# Tuning a nanobody against a core-binding domain protein

The target is a core-binding (CB) domain-containing protein from Actinomycetes.

Target sequence: MVGDEYYPDHLLPVIREQEVRYRRFAELREQVLLEYGYNTARAYWGDLEDVFRWAVERDKDVLALTEKDVKQYIALLRRRKYSHNTIRRHVTTLRKLYDELISRGHRNDNPAKRVIVTSVATKPNAV

Starting nanobody, numbered sequentially along the chain: QVQLQESGGGLVQAGGSLRLSCAASGNIRNLGVMGWYRQAPGKEREFVAAITSSGSTRYADSVKGRFTISRDNAKNTVYLQMNSLKPEDTAVYYCASFVEIYWGQGTQVTVSS

Predicted structure:
């Protein structure tokens, strides 16, 4: 017989904490995505899932990221060689996430608001 | 695996009503945002309505005020109440999860003059 998964007992509290964080994040994500068409919502869903996984790997709450954290995440996306447009989409999606938190009174600032995505590779002089 | 099964379609006179159901079965973890889409012959599939797990809704402009999406999380079922039907509503209606990549097989709705 197999339970949900084969986790050692000492990891169960960590897994349960991440489940609570994920449920809160997923509910917020649903509210953000409701406003978009299916294909756009699917893309934004993926963007938000990726930042959630990044936050978990660094033992951070994705809903509590700072501007510094967001900049570190964007730097990772650049190291992954994501296109300029893909990175801009990730930043836009993050802005929408934190705007929803602000509207709910859960924070007072948007850590992605001032983050600028520029591409050095698209500069006209870069030949 | 999650399977989505639409039902409730049929033939109805203009001005009439139908109620569509979308039952989810299988290993259901989180259906997330659920939606209804429709496709008329020779046209692209278009958005009709969506609902979150908590009951927040969004509608296409062409159906606002006539259609109502709802869900019963205990039954893993999403509904589309379609009132004041028009011939332009004739299509195959599909249910989909924004989180899982499953579409149902669709249910035909035909609205006659």

All structures and outcomes here are model predictions, and none has been checked by experiment.

## 1. What does G32K/T52H do?

The nanobody's G32, in CDR1, grazes target E30. T52, in CDR2, packs against the helical target residues E30 and L34.

Prediction: The variant binds more weakly than the starting design, which stays the parent. No reliable binding pose emerges. Both side chains grow, so crowding against the helix is plausible.

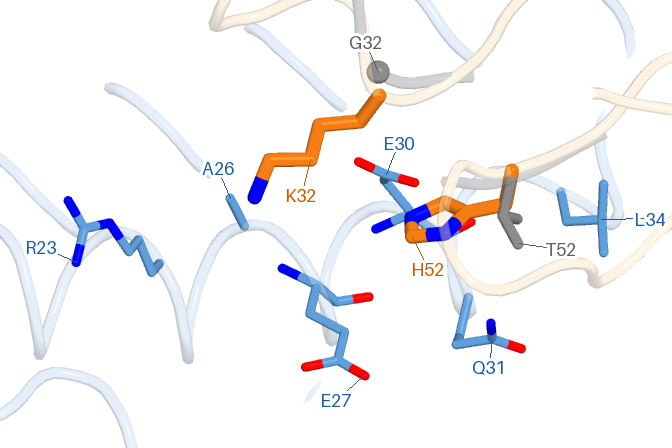
T52H and G32K overlaid on the parent's pose near target E30 and L34, with old side chains gray, new ones orange and target residues blue. These views use one predicted model apiece and draw its polar contacts as dashes; the text goes by what most predictions agree on, which may be fewer bonds.

## 2. How does CDR3 respond to F98P/E100Q/I101F?

F98 rests against target Y38 and A41, E100 brushes Y38, and I101 leans on target R42.

Prediction: The calculation disfavors this variant and cannot place it with confidence. Proline removes an aromatic surface and restricts the backbone, though the other mutations may share the blame.

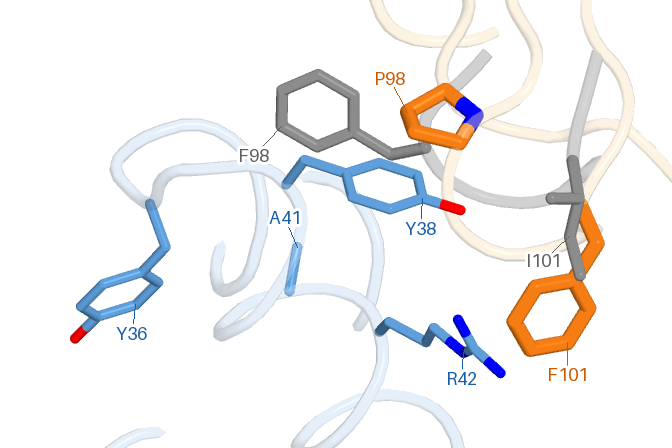
F98P and I101F beside target Y38, A41 and R42.

## 3. What about T52I/E100D?

T52 sits against target E30 and L34, while E100 only skims target Y38.

Prediction: Binding is expected to be weaker, and the pose is uncertain. Isoleucine keeps threonine's branching but replaces its hydroxyl with a larger, nonpolar group, which may fit poorly beside E30.

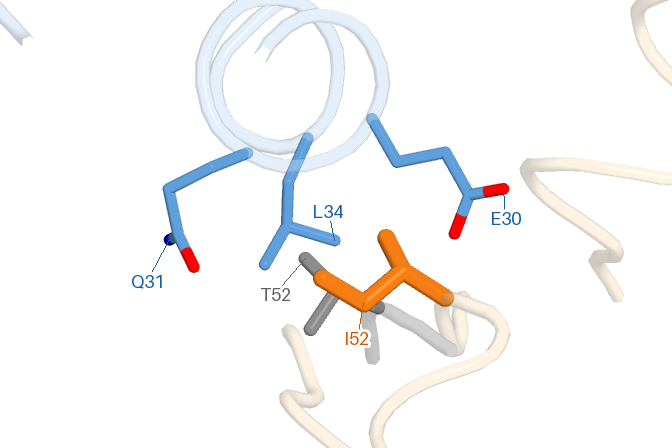
T52I with target E30, Q31 and L34.

## 4. What happens with S54M/E100F?

S54, in CDR2, hydrogen-bonds to target Q31. E100 has only its marginal contact with target Y38.

Prediction: The pair is computed to be unfavorable, with no dependable pose. Both mutations replace polar side chains with hydrophobic ones, perhaps where there is little to bury them against.

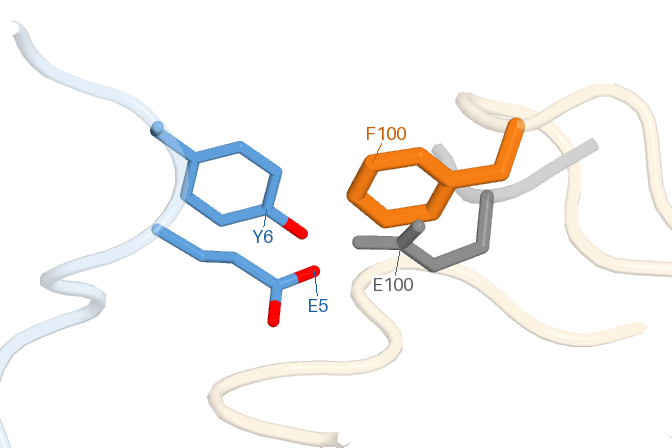
E100F with target E5 and Y6.

## 5. How does S53Y/R58K compare?

In CDR2, S53 hydrogen-bonds to target E30, including through its backbone. R58 lies along target L34 and E35 and hydrogen-bonds to the backbone of Y36, in the adjoining loop.

Prediction: This variant binds worse, and its placement is unresolved. Lysine keeps the charge but lacks arginine's flat, hydrogen-bonding guanidinium group, and tyrosine may be too bulky at 53.

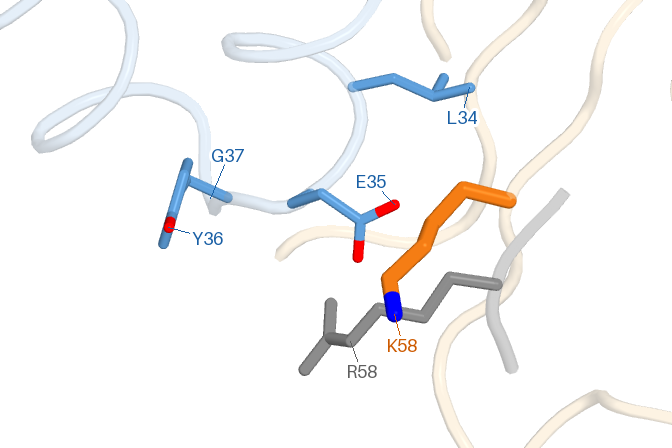
R58K near target L34, E35 and Y36.

## 6. What does V33I/S53T/V99I change?

V33, in CDR1, packs against target E30, and S53 hydrogen-bonds to the same glutamate. V99, in CDR3, touches target W45.

Prediction: The variant binds much more tightly and becomes the parent. I33 reaches target L33 and L34 as well as E30, T53 preserves the hydrogen bonds, and I99 stays on W45. Each mutation adds a single carbon, probably filling space without upsetting the existing chemistry, though their contributions cannot be separated.

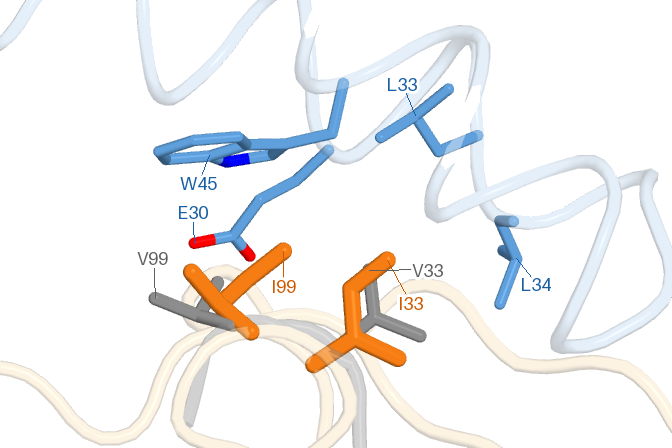
V33I and V99I against target E30, L33, L34 and W45.

## 7. Where does S54K/S56Q lead?

In this parent, S54 lightly touches target E27 and Q31, while its CDR2 neighbor S56 hydrogen-bonds to Q31.

Prediction: A far weaker binder is expected, with no trustworthy pose. Lysine might seem a natural partner for E27, but longer side chains here may disrupt the close approach to Q31.

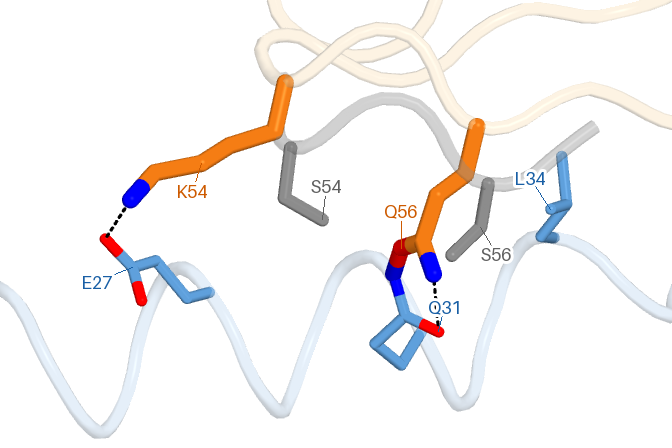
S56Q and S54K near target E27 and Q31.

## 8. What is the effect of T52D/F98Y/I99L?

T52 contacts target E30 and L34, F98 contacts A41, and I99 contacts W45.

Prediction: The calculation strongly disfavors the combination and finds no convincing pose. Aspartate would put a negative charge beside target E30, a possible repulsion, but the CDR3 mutations could also matter.

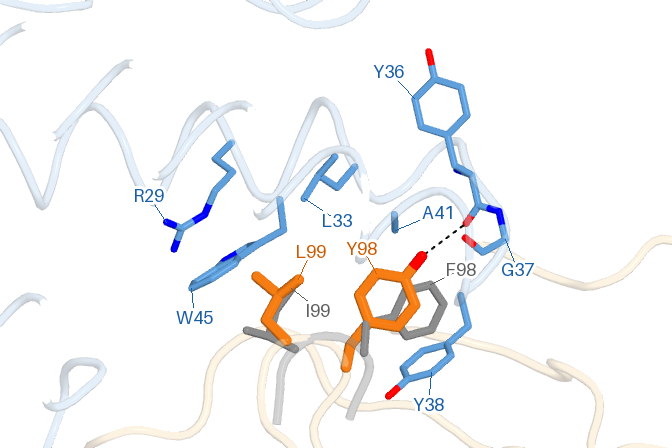
F98Y and I99L among target Y38, A41 and W45.

## 9. How does F98W/E100N fare?

F98 packs against target A41, and E100 has no consistent partner on the target.

Prediction: This pair binds better, and both mutations pass into the new parent. W98 spreads across target L34, Y38 and A41, and its backbone hydrogen-bonds to R42. N100 just grazes R42. The larger ring probably covers more nonpolar surface, although removing the charge at 100 may also help.

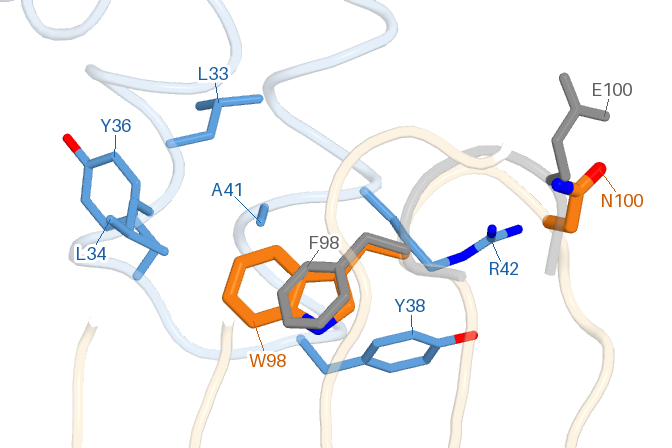
F98W and E100N with target L34, Y38, A41 and R42.

## 10. What comes of T52N/S56L/S97T?

T52 lies against target E30 and L34, and S56 hydrogen-bonds to Q31. S97, in CDR3, brushes target Y38.

Prediction: Binding is computed to be much weaker, and no pose is well supported. Leucine cannot reproduce serine's side-chain hydrogen bond, which is one possible cause.

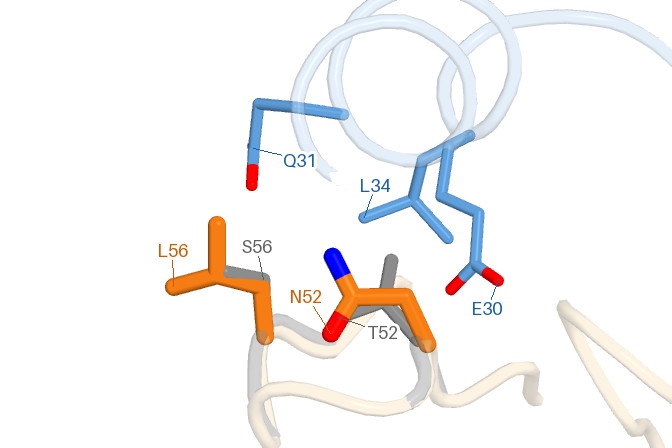
T52N and S56L laid onto the parent's pose near target E30, Q31 and L34.

## 11. What does I99W/I101T do to CDR3?

I99 packs against target W45 and hydrogen-bonds through its backbone to R42. I101 rests on R42.

Prediction: Binding is about unchanged, so the parent is kept. W99 touches target L33 as well as W45 but loses the backbone bond, while T101 only skims Y38 and R42. The gains and losses may cancel.

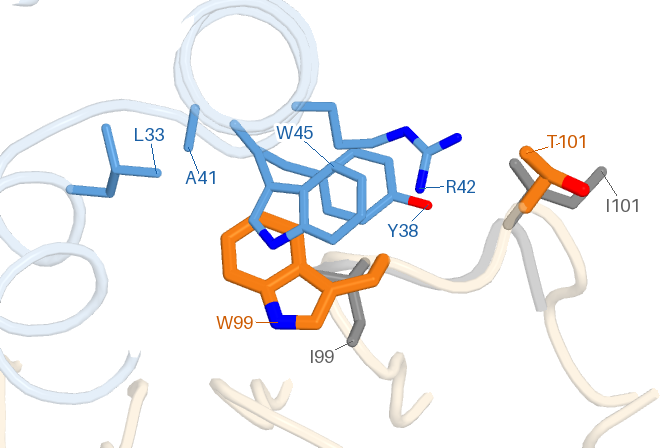
I99W and I101T near target L33, R42 and W45.

## 12. How about T52S/R58L?

T52 touches target E30 and L34. R58 packs along target L34 and E35 and hydrogen-bonds to the backbones of L34 and Y36.

Prediction: The variant binds far more weakly. S52 keeps E30 but loses L34, and L58 retains only its packing on L34. Threonine's methyl group and arginine's hydrogen bonds probably both help secure this end of the helix.

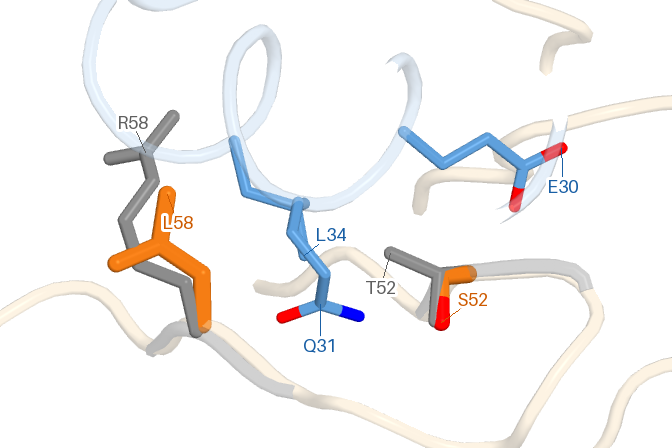
R58L and T52S near target E30 and L34, with the parent laid onto the variant's pose.

## 13. What happens with S54A/I101G?

S54 makes glancing contact with target E27, while I101 packs against target R42.

Prediction: The calculation favors this variant, which takes over as the parent. A54 still grazes E27, and G101 only brushes Y38 and R42. The gains appear elsewhere: W98 now contacts target G37, and framework residue W103 hydrogen-bonds to target Y38. Removing bulk may let CDR3 settle closer, though neither mutation is tested alone.

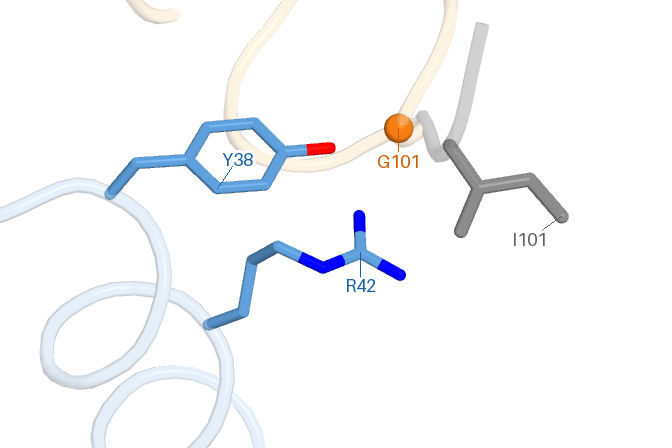
I101G beside target Y38 and R42.

## 14. How does CDR2 respond to T52M/T57Y?

T52 sits on target E30 and L34, and T57 makes slight contact with L34.

Prediction: A weaker binder is expected. M52 adds contact with target Q31, while Y57 remains peripheral. However, S56 loses its hydrogen bond to Q31 and R58 no longer packs against L34, suggesting that the extra bulk displaces neighboring residues.

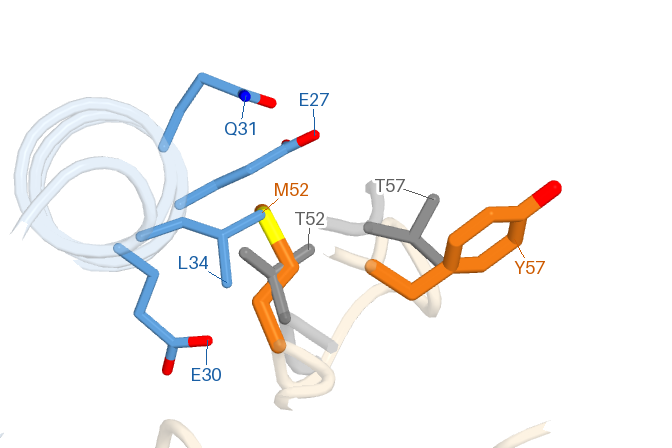
T52M and T57Y near target E30, Q31 and L34.

## 15. What does I33V/I99L/G101N change?

I33 covers target E30, L33 and L34. I99 touches W45 and makes a backbone hydrogen bond to R42, while G101 skims Y38 and R42.

Prediction: This variant binds worse. V33 keeps only E30, L99 loses the backbone bond, and W98 lets go of target Y36 and G37. N101 packs against Y38 and R42 and hydrogen-bonds to Y38, but that apparently does not repay the losses.

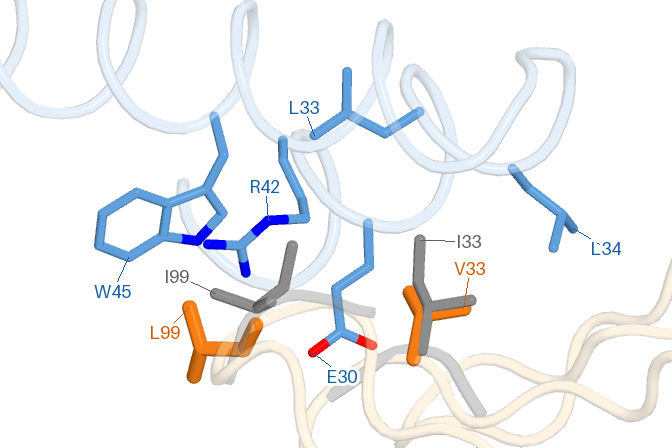
I33V and I99L with target L33, L34, R42 and W45.

## 16. Where does T53K/W98I/N100K land?

T53 hydrogen-bonds to target E30. W98 spans target L34, Y36, G37, Y38 and A41, with a backbone bond to R42, which N100 grazes.

Prediction: The calculation finds little difference, and the parent stands. K53 keeps only the backbone bond to E30. I98 retains the R42 bond, but its packing shrinks to Y38. K100 forms a salt bridge with target E5, which may offset these losses.

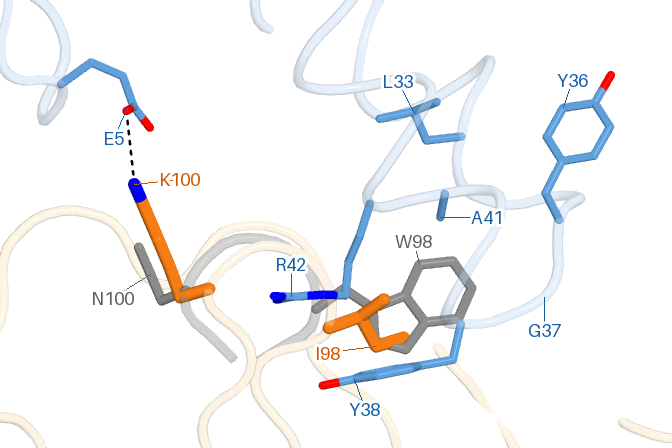
W98I and N100K with target E5, Y38 and R42.

## 17. What is the effect of I51L/T52A?

I51, in CDR2, lightly touches target L34, while T52 packs against E30 and L34.

Prediction: The pair is computed to be unfavorable. L51 stays marginal, A52 only brushes its partners, and W98 loses contact with target G37. Alanine is probably too small to fill threonine's space.

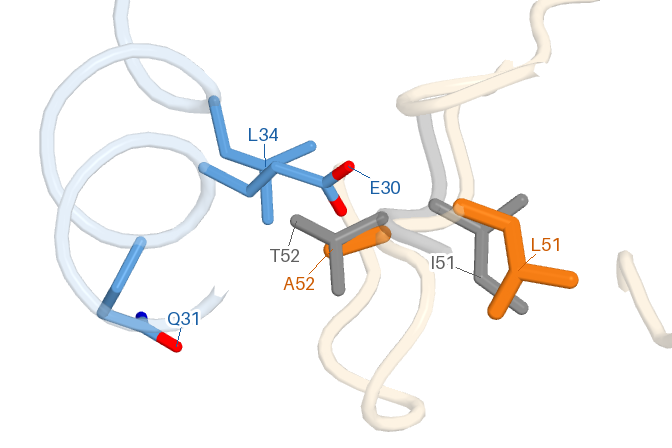
T52A and I51L near target E30 and L34.

## 18. How does R58W/W98M compare?

R58 packs along target L34 and E35 and hydrogen-bonds to the L34 and Y36 backbones. W98 covers the target from L34 across the loop to A41.

Prediction: Binding is much weaker, and no credible pose is found. Since a smaller residue at 98 is tolerated in variant 16, losing arginine may be the greater problem, but this pair cannot establish that.

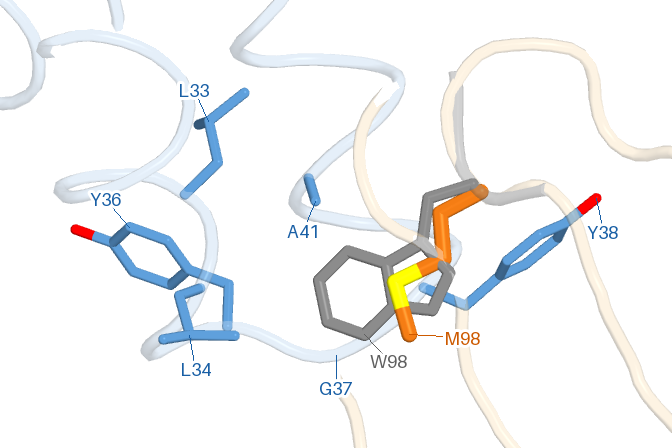
W98M overlaid on the parent's pose near target L34, Y38 and A41.

## What the predictions favor

The best design is variant 13, which carries V33I/S53T/S54A/F98W/V99I/E100N/I101G. It has a confidently modelled interface and is predicted to bind much more tightly than the start.

Final sequence: QVQLQESGGGLVQAGGSLRLSCAASGNIRNLGIMGWYRQAPGKEREFVAAITTAGSTRYADSVKGRFTISRDNAKNTVYLQMNSLKPEDTAVYYCASWINGYWGQGTQVTVSS

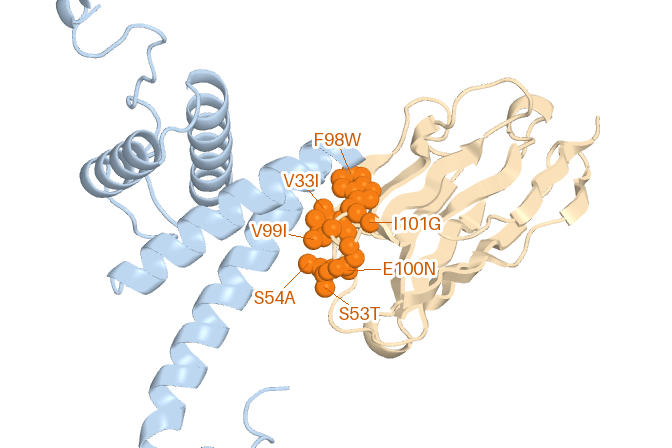
The final complex, with the target pale blue, the nanobody pale orange and side chains that differ from the start as orange spheres.

Against the target helix bearing E30, Q31 and L34, the predictions favor a close fit. The nanobody's I33 supplies hydrophobic packing, T52 fits against E30 and L34, and the small hydroxyl-bearing T53 and S56 hydrogen-bond to E30 and Q31. R58 reaches the target backbone where the helix turns into a loop.

Across that loop and the next helix, the predictions favor broad aromatic coverage from W98, a branched hydrophobic I99 against target W45, and backbone hydrogen bonds from both to R42. Framework W103 holds target Y38, with glycine at 101 perhaps leaving it room. Position 98 has some latitude, since isoleucine there is tolerated in a variant that also gains a salt bridge to target E5.

The main things to avoid are replacing T52, S56 or R58, putting a long side chain at 54, and using leucine at 99. Every variant that does so is predicted to bind worse, although each carries other mutations too, so these remain patterns rather than isolated effects.